Side-chain swaps in an antibody Fv against a BrnT family toxin

The starting design was a 226-residue antibody Fv, modelled against a BrnT family toxin with VH lying mainly along a helical stretch near the target's C-terminus and VL mainly against a loop and strand. Both the structures and the effects on binding came from computation, not measurement. Residues are numbered sequentially along each chain, not by an antibody scheme.

Target sequence: MKIKGIYWDDGNISHCQKHGVSIAEIEYVLHRVEFRIPDPFPNEPRYRTAGETAEGRYVFIVYMEYTKDDEMYLRPISTRYMHRKEIKKYEQFKKTMDKSTN

Starting design: VH: QVKLVQSGAEVKKPGASVKVSCKASGYDIDDYITAWVRQAPGQGLEWIGEIDPGYGLTNYAQKFQGRATMTADTSTSTVYMELSSLRSEDTAVYYCARTPWLLGLFLVWGQGTTVTVSS VL: DIQMTQSPSSLSASVGDRVTITCQASQDISNDLNWYQQKPGKAPKLLIYYKGRRASGVPSRFSGSGSGTDYTFTISSLQPEDIATYYCQQFERYPFTFGGGTKVEIK

Backbone model:
């Protein structure tokens, strides 16, 4: 999937940073989404993804796909750094998928 | 050795409940999502729901909301699925399956538990 | 819920034949589609995930393709051990849903 960019507006820019993850970190991860799964939210389609920042920190992102002028954007909804338990899940996930792709 | 072993076959009357167990070995159940999928005789596959034992979070298909309950016991490495108010159409083989954290697919399956609902 | 319409419901082919099975989703599923093989009395086995990625240990004769709402599973040269029922499954939206299955038999 090719995206035009990351969409920021008054509704998401402060909320996405309230747990200390910077815009730069969010954009770095969202331009590199390899795997995602739907987020169970009943009223709109959202996705969950995870990734490492350029500095090696682990982030968890809920986002939606957003279309403007026939271009696809990713619109972050919430972000945070992973807890230690989540980092363990992420590392096991990567290990499992590396075996499956070989 | 990653393995899921389920409890044995059950015969139930309409209106009863059944609780199926799924014992994992070779991995920590807190690190993965466990899904439940059923298959009625001669029919296709139907996703019931899933549990993330690490957070105690569950997600059920709307059809089963209110009847299905998924729980986990980390100390015994076992996930449970209980289905209440059984009807004849609940007769099926019930499978547990391990789901990767960020993909909706089923890599490792239990052997299945046959639940028969008859009067 | 996303409906997955799988075709054909059954087919019979000779060893060495190319076999093609299709799934059509009721809405765009953005390549979030898997294919499973199930033999009688056994749990399903993942063959293809994320439209076209082969799971570890799956023979290269199995492949998947497609986009949007239309997806195709292909066995390039049918073997006797490929007698099974094949299912597609989407994971774009909860609840995850399966196609009705395609039973593949040898003539």
């Amino acid at each position: 999937m090719k995206i035009k960019g990351i969409y920021w507006d008054d509704g998401n820019i402060s909320h996405c940073q309230k747990h200390g993850v910077s815009i730069a970190e969010i954009e770095y991860v969202l331009h590199r989404v390899e795997f995602r799964i739907p987020d169970p939210f009943p009223n709109e389609p959202r996705y969950r993804t995870a990734g490492e920042t350029a500095e090696g920190r682990y982030v968890f992102i809920v986002y939606m796909e957003y279309t403007k002028d026939d271009e696809m954007y990713l619109r972050p909804i919430s972000t945070r750094y992973m807890h230690r338990k989540e980092i363990k899940k992420y590392e096991q996930f990567k290990k499992t998928m590396d075996k499956s792709t070989n | 050795q990653v393995k899921l072993v389920q409890s044995g076959a059950e015969v139930k009357k309409p209106g009863a409940s059944v609780k199926v167990s799924c014992k994992a070995s070779g991995y920590d159940i807190d690190d993965y999502i466990t899904a439940w999928v059923r298959q009625a005789p001669g029919q296709g596959l139907e996703w019931i729901g899933e549990i993330d034992p690490g957070y105690g979070l569950t997600n059920y298909a709307q059809k089963f909301q209110g009847r299905a309950t998924m729980t986990a016991d980390t100390s015994t490495s076992t996930v449970y699925m209980e289905l209440s108010s059984l009807r004849s159409e609940d007769t099926a083989v019930y499978y547990c399956a391990r789901t990767p954290w960020l993909l909706g697919l089923f890599l490792v399956w239990g052997q299945g538990t046959t639940v028969t609902v008859s009067s | 819920d996303i409906q997955m319409t799988q075709s054909p419901s059954s087919l019979s082919a000779s060893v060495g034949d190319r076999v093609t099975i299709t799934c059509q989703a009721s809405q765009d599923i953005s390549n979030d589609l898997n294919w499973y093989q199930q033999k009688p009395g056994k749990a399903p086995k993942l063959l293809i995930y994320y439209k076209g990625r082969r799971a570890s240990g799956v023979p290269s004769r199995f492949s998947g393709s497609g986009s949007g709402t239309d997806y195709t599973f292909t066995i390039s040269s049918l073997q006797p051990e490929d007698i099974a029922t094949y299912y597609c499954q989407q994971f774009e939206r909860y609840p995850f849903t399966f196609g009705g299955g395609t039973k593949v038999e040898i003539k």

In CDR-H3, VH Pro100, Trp101, Leu102 and Leu103 covered a hydrophobic patch that included target Phe35, Phe60, Tyr90, Phe93 and Met97. Aspartates in CDR-H1 and CDR-H2 paired with target Lys85, Lys88 and Lys89, while CDR-L3 met target residues from Arg36 to Tyr47. Each trial was compared with the reference, the best design up to that point.

Trial 1 combined VH P100L/L103P with VL S30F. Pro100 had rested on target Phe93, Leu103 had lain against Phe35, Phe93 and Met97, and Ser30 had grazed Arg36. With these swaps, binding was predicted to weaken sharply. The variant could not be placed reliably. Removing one proline and adding another may have reshaped CDR-H3, though no single swap could be blamed.

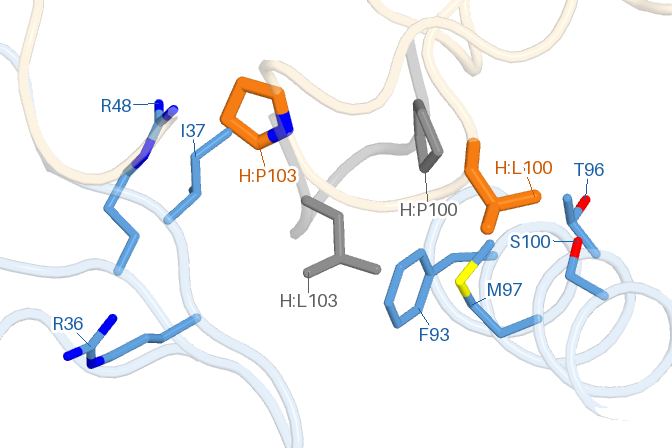
VH P100L/L103P laid onto the earlier pose near target Phe93 and Met97, with old side chains gray, new ones orange and target residues blue. Throughout, dashed lines are the polar contacts of just the one model drawn; some don't hold up in repeat predictions, and the text doesn't count them.

Trial 2 made VH L102I, where leucine had packed against target Thr49, Ala50, Tyr90 and Phe93. The change was computed to be strongly affinity-reducing, and no dependable complex emerged. Isoleucine is as hydrophobic as leucine but branches closer to the backbone, so this site probably selects for shape.

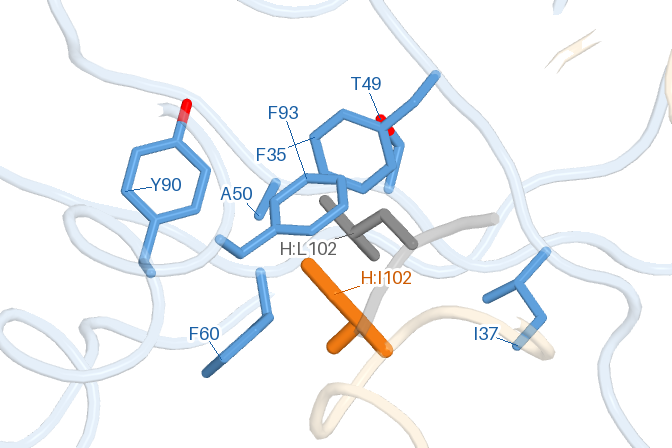
VH L102I among target Ala50, Tyr90 and Phe93.

Trial 3 made VL F96A, at a ring that had covered target Ile37 and Pro38. The predicted verdict was much worse binding, with the pose left uncertain. A methyl group presumably could not fill the space against this nonpolar part of the target loop.

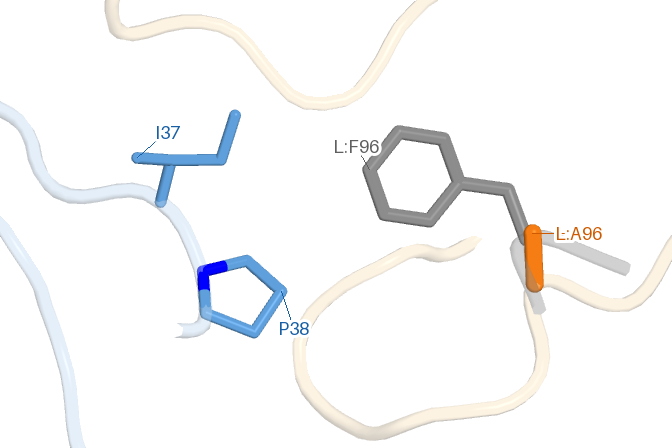
VL F96A beside target Ile37 and Pro38.

Trial 4 made VH D52N, at the aspartate that had formed a salt bridge with target Lys89. With asparagine there, binding was expected to fall steeply, and no convincing pose was found. Asparagine keeps the size but drops the charge, which suggested that the charge mattered.

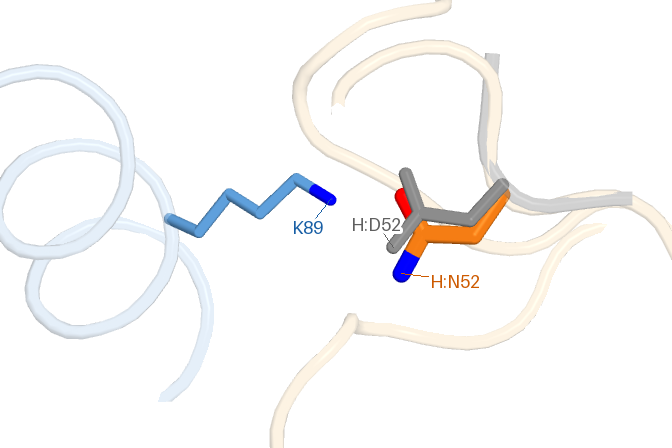
VH D52N laid onto the earlier pose beside target Lys89.

Trial 5 made VH D52W/G54D/L103W. Asp52 had paired with target Lys89, the Gly54 backbone had hydrogen-bonded to Lys85, and Leu103 had touched Phe35, Phe93 and Met97. The set greatly reduced predicted affinity and left no trustworthy contacts. The lost charge pair or crowding by the tryptophans could each have contributed.

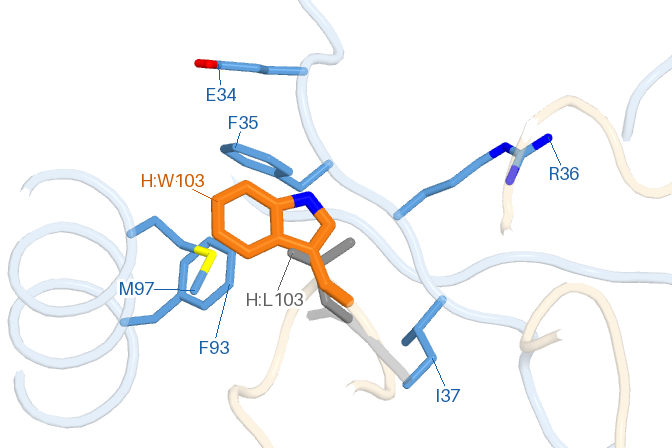
VH L103W laid onto the earlier pose near target Phe35, Phe93 and Met97.

Trial 6 combined VH D30S/L102Q with VL R54L. Asp30 had formed a salt bridge with target Lys85, Leu102 had sat in the hydrophobic patch, and Arg54 had only brushed Ser100. The computed verdict was far worse binding, without a settled pose. A polar amide among hydrophobic residues was a plausible cause, though it was not tested alone.

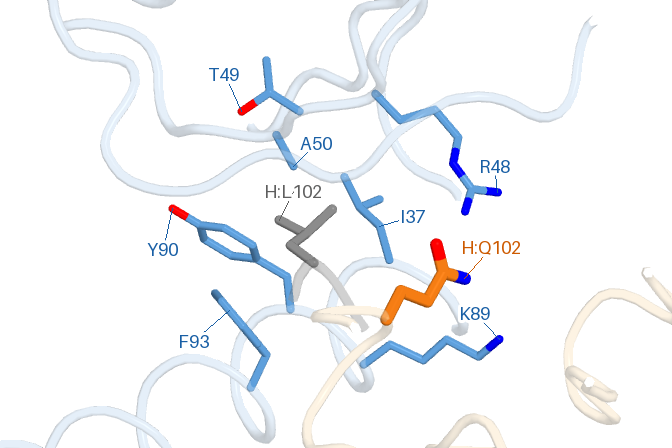
VH L102Q laid onto the earlier pose near target Ala50, Tyr90 and Phe93.

Trial 7 made VL E92Y. The glutamate had formed a salt bridge with target Arg36 and had both packed against and hydrogen-bonded to Tyr47. With tyrosine, binding was predicted to stay about the same, and the swap was not kept. Tyr92 retained the contacts with target Tyr47 and added a hydrogen bond to Glu65, perhaps offsetting the lost salt bridge.

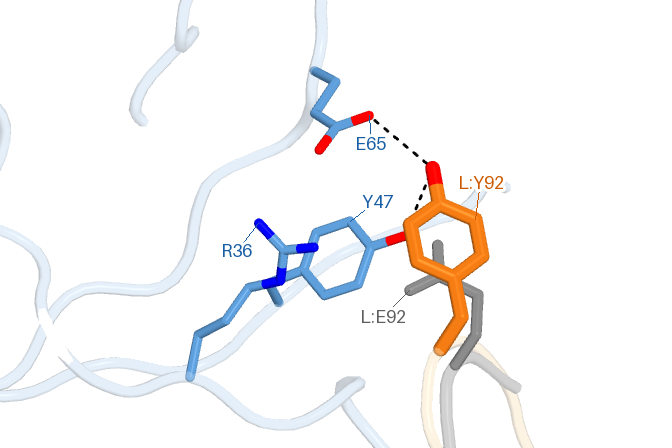
VL E92Y among target Arg36, Tyr47 and Glu65.

Trial 8 made VH L103I, where leucine had contacted target Phe35, Phe93 and Met97. The change was computed to be affinity-enhancing, and the variant became the reference. Ile103 packed against target Phe35 and Met97, while VH Trp101 gained contact with Phe93. The different branching may have let the loop settle more snugly on the patch.

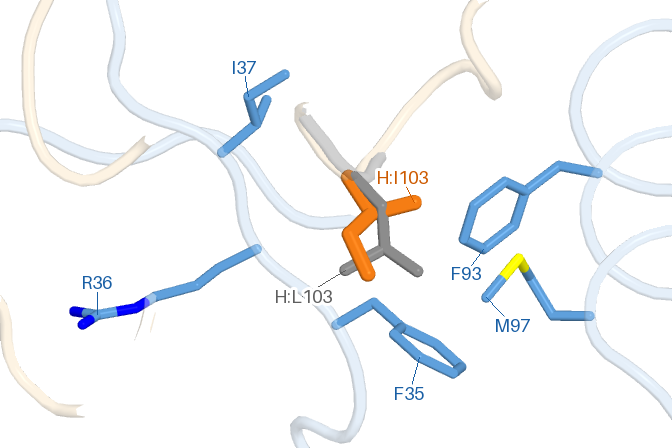
VH L103I among target Phe35, Phe93 and Met97.

Trial 9 made VL S56L, at a serine that had shared a backbone-to-backbone hydrogen bond with target Ser100. The predicted verdict was steady binding, so the reference stood. Leu56 lay against target Asn102 instead. Contacts at this very end of the target seemed to be interchangeable or of little weight.

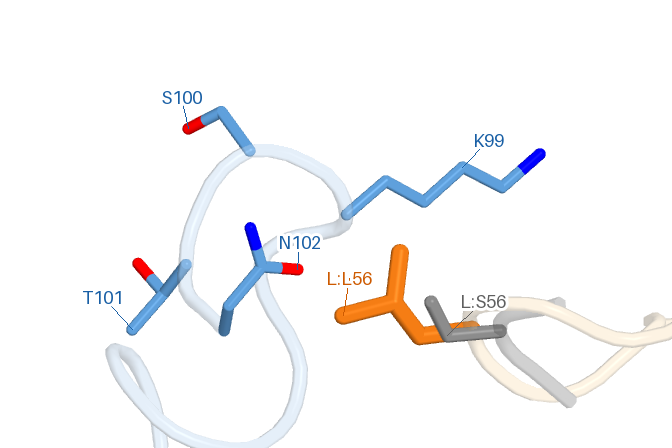
VL S56L near target Ser100 and Asn102.

Trial 10 combined VH D52G/W101F with VL F96L. Asp52 had paired with target Lys89, Trp101 had touched Phe60, Met82, Lys89, Tyr90 and Phe93, and Phe96 had rested on Ile37. With these swaps, binding was expected to weaken greatly. No clear binding mode remained, possibly because a charge and hydrophobic bulk were removed together.

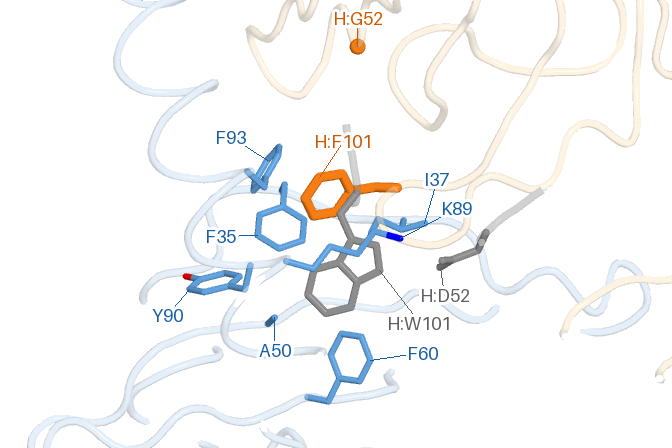
VH D52G/W101F near target Phe60, Lys89, Tyr90 and Phe93.

Trial 11 made VL Y94M. In the reference, the tyrosine had lain against target Pro38 and Pro40 and hydrogen-bonded to Arg48. The change was modelled as strongly affinity-reducing, with no reliable placement. Aromatic rings stack well on proline, and flexible methionine, lacking both ring and hydroxyl, probably replaced neither interaction.

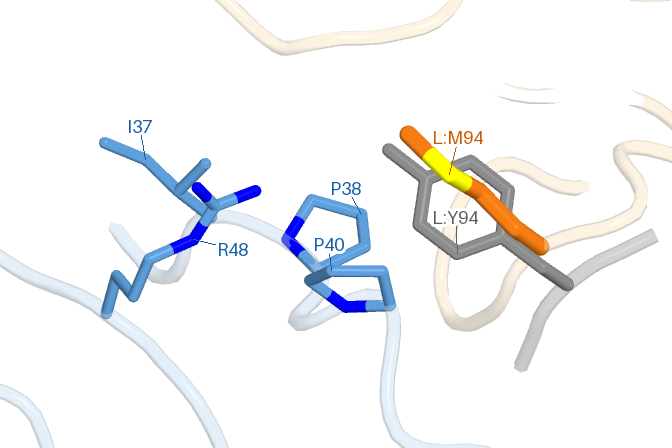
VL Y94M beside target Pro38, Pro40 and Arg48.

Trial 12 made VH Y55V, where tyrosine had hydrogen-bonded to target Glu86 and packed along Glu86 and Lys89. The computed verdict was much worse binding, and the pose was unresolved. Valine was probably too short to cover the aliphatic stems of those charged side chains as a ring could.

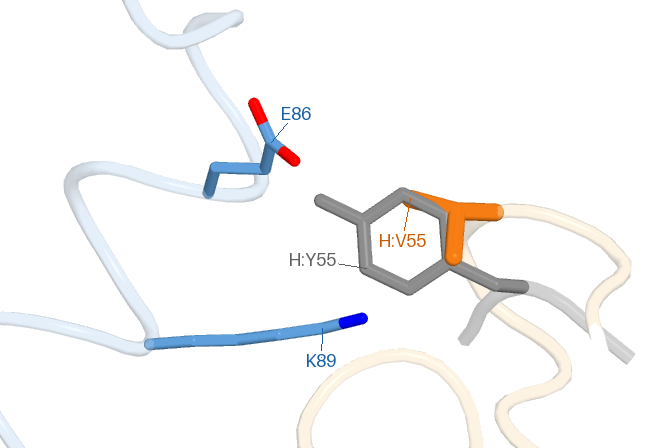
VH Y55V beside target Glu86 and Lys89.

Trial 13 combined VH G54W/L102V with VL Y50T. Leu102 had packed against target Ala50, Tyr90 and Phe93, while Gly54 and Tyr50 had only skimmed target Lys85 and Glu34, respectively. With these swaps, predicted binding dropped sharply and no credible complex formed. Valine branches early, like the isoleucine of trial 2, and may have fitted as poorly, but the other swaps could also have been responsible.

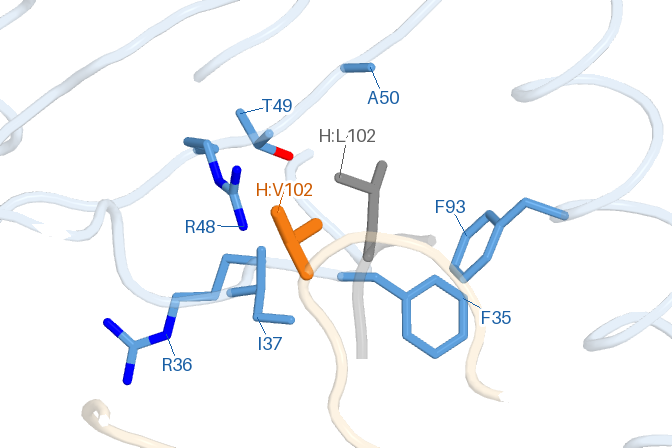
VH L102V laid onto the earlier pose near target Thr49, Ala50 and Phe93.

Trial 14 made VH D52T, again at the partner of target Lys89. The change was computed to cut affinity heavily, leaving the contacts undetermined. Like asparagine, threonine is polar but neutral, reinforcing the inference that this lysine needed a negative charge opposite it.

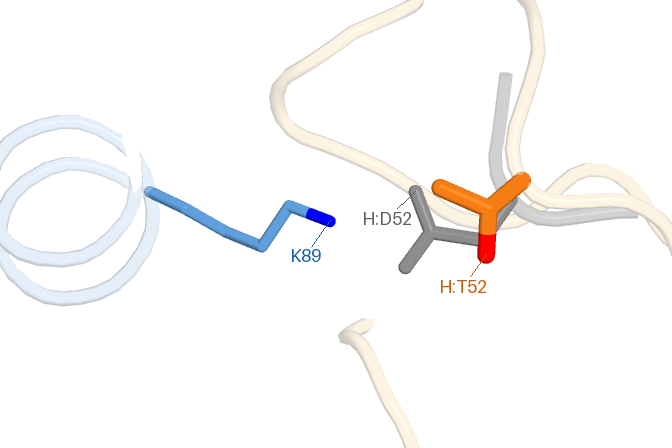
VH D52T laid onto the earlier pose beside target Lys89.

Trial 15 made VH D31L, at an aspartate that had packed against target Lys88 and formed a salt bridge with it. The predicted verdict was improved binding, and the swap joined L103I in the reference. Leu31 spread across target Lys88, Lys89 and Gln92, although VH Asp28 also lost its salt bridge to Lys88. Exposed charge pairs often contribute little in water, so covering the carbon chains of these residues was probably worth more.

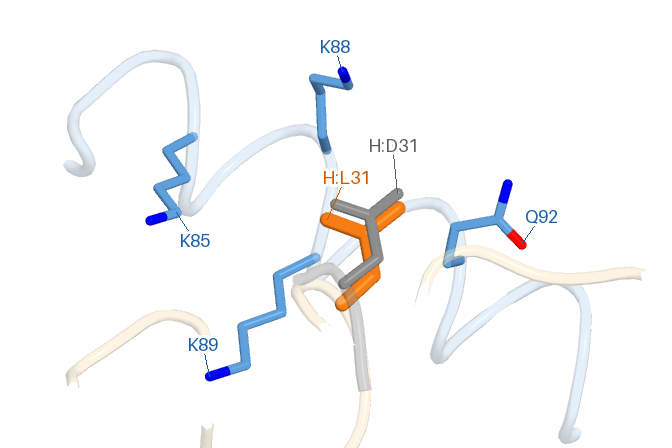
VH D31L among target Lys88, Lys89 and Gln92.

Trial 16 made VH W101F alone, where tryptophan had contacted target Phe60, Lys89, Tyr90 and Phe93. With phenylalanine, binding was predicted to weaken severely, and the Fv found no secure position. Being aromatic was apparently not enough, and the larger indole was probably needed to span the site.

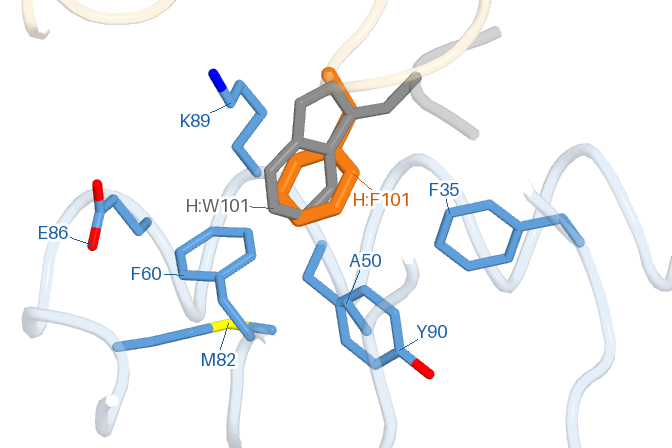
VH W101F among target Phe60, Lys89 and Tyr90.

Trial 17 combined VH G54A/Y55F with VL E92N. The Gly54 backbone had hydrogen-bonded to target Lys85, Tyr55 had bonded to Glu86 and lain along Glu86 and Lys89, and Glu92 had engaged Arg36 and Tyr47. The set was computed to be affinity-enhancing and was carried forward. Ala54 kept the backbone bond, Phe55 packed against target Lys85, Glu86 and Lys89, and Asn92 kept only the hydrogen bond to Tyr47. VH Tyr32 and Trp101 gained packing against target Thr96 and Glu86, respectively, while VH Leu102 lost a backbone bond to Arg36. The gain could not be assigned to one swap, but the tyrosine hydroxyl and the glutamate charge both appeared dispensable.

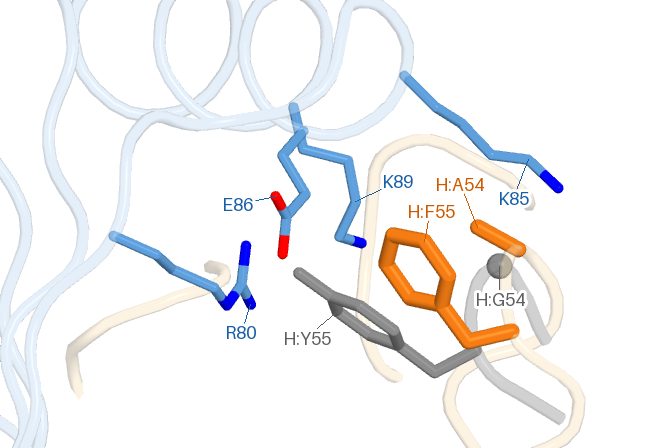
VH G54A/Y55F beside target Lys85, Glu86 and Lys89.

The best design carried VH D31L/G54A/Y55F/L103I and VL E92N. It was predicted to bind far better than the start, with a confidently modelled interface.

Final design: VH: QVKLVQSGAEVKKPGASVKVSCKASGYDIDLYITAWVRQAPGQGLEWIGEIDPAFGLTNYAQKFQGRATMTADTSTSTVYMELSSLRSEDTAVYYCARTPWLIGLFLVWGQGTTVTVSS VL: DIQMTQSPSSLSASVGDRVTITCQASQDISNDLNWYQQKPGKAPKLLIYYKGRRASGVPSRFSGSGSGTDYTFTISSLQPEDIATYYCQQFNRYPFTFGGGTKVEIK

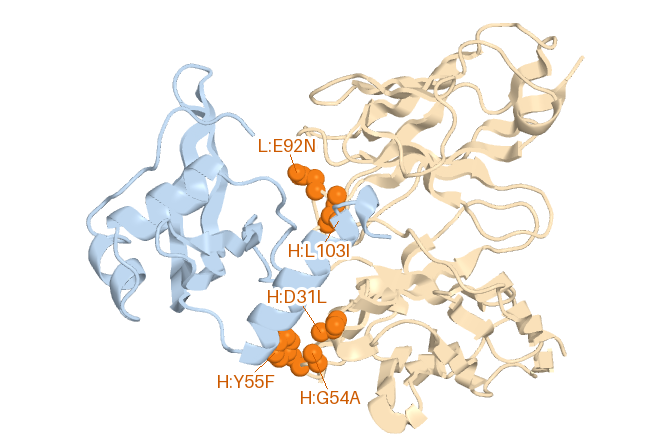
The final complex, with the target pale blue, the binder pale orange and side chains that differ from the start as orange spheres.

Against this target, the predictions favored a closely fitted hydrophobic CDR-H3 on the patch around target Phe93, with tryptophan at VH 101, leucine at 102 and isoleucine at 103. Along the helix, they favored aspartate at VH 52 opposite target Lys89, but leucine at VH 31 and an aromatic ring at VH 55 against the stems of the polar side chains. On the target loop around Pro38, they favored tyrosine at VL 94 and phenylalanine at VL 96. There was more freedom at VL 56 and at VL 92, where every residue tried kept a hydrogen bond to target Tyr47. The changes to avoid, by these predictions, were neutralizing VH Asp52, shrinking VH Trp101, altering the branching of VH Leu102, and giving up the rings at VH 55, VL 94 or VL 96.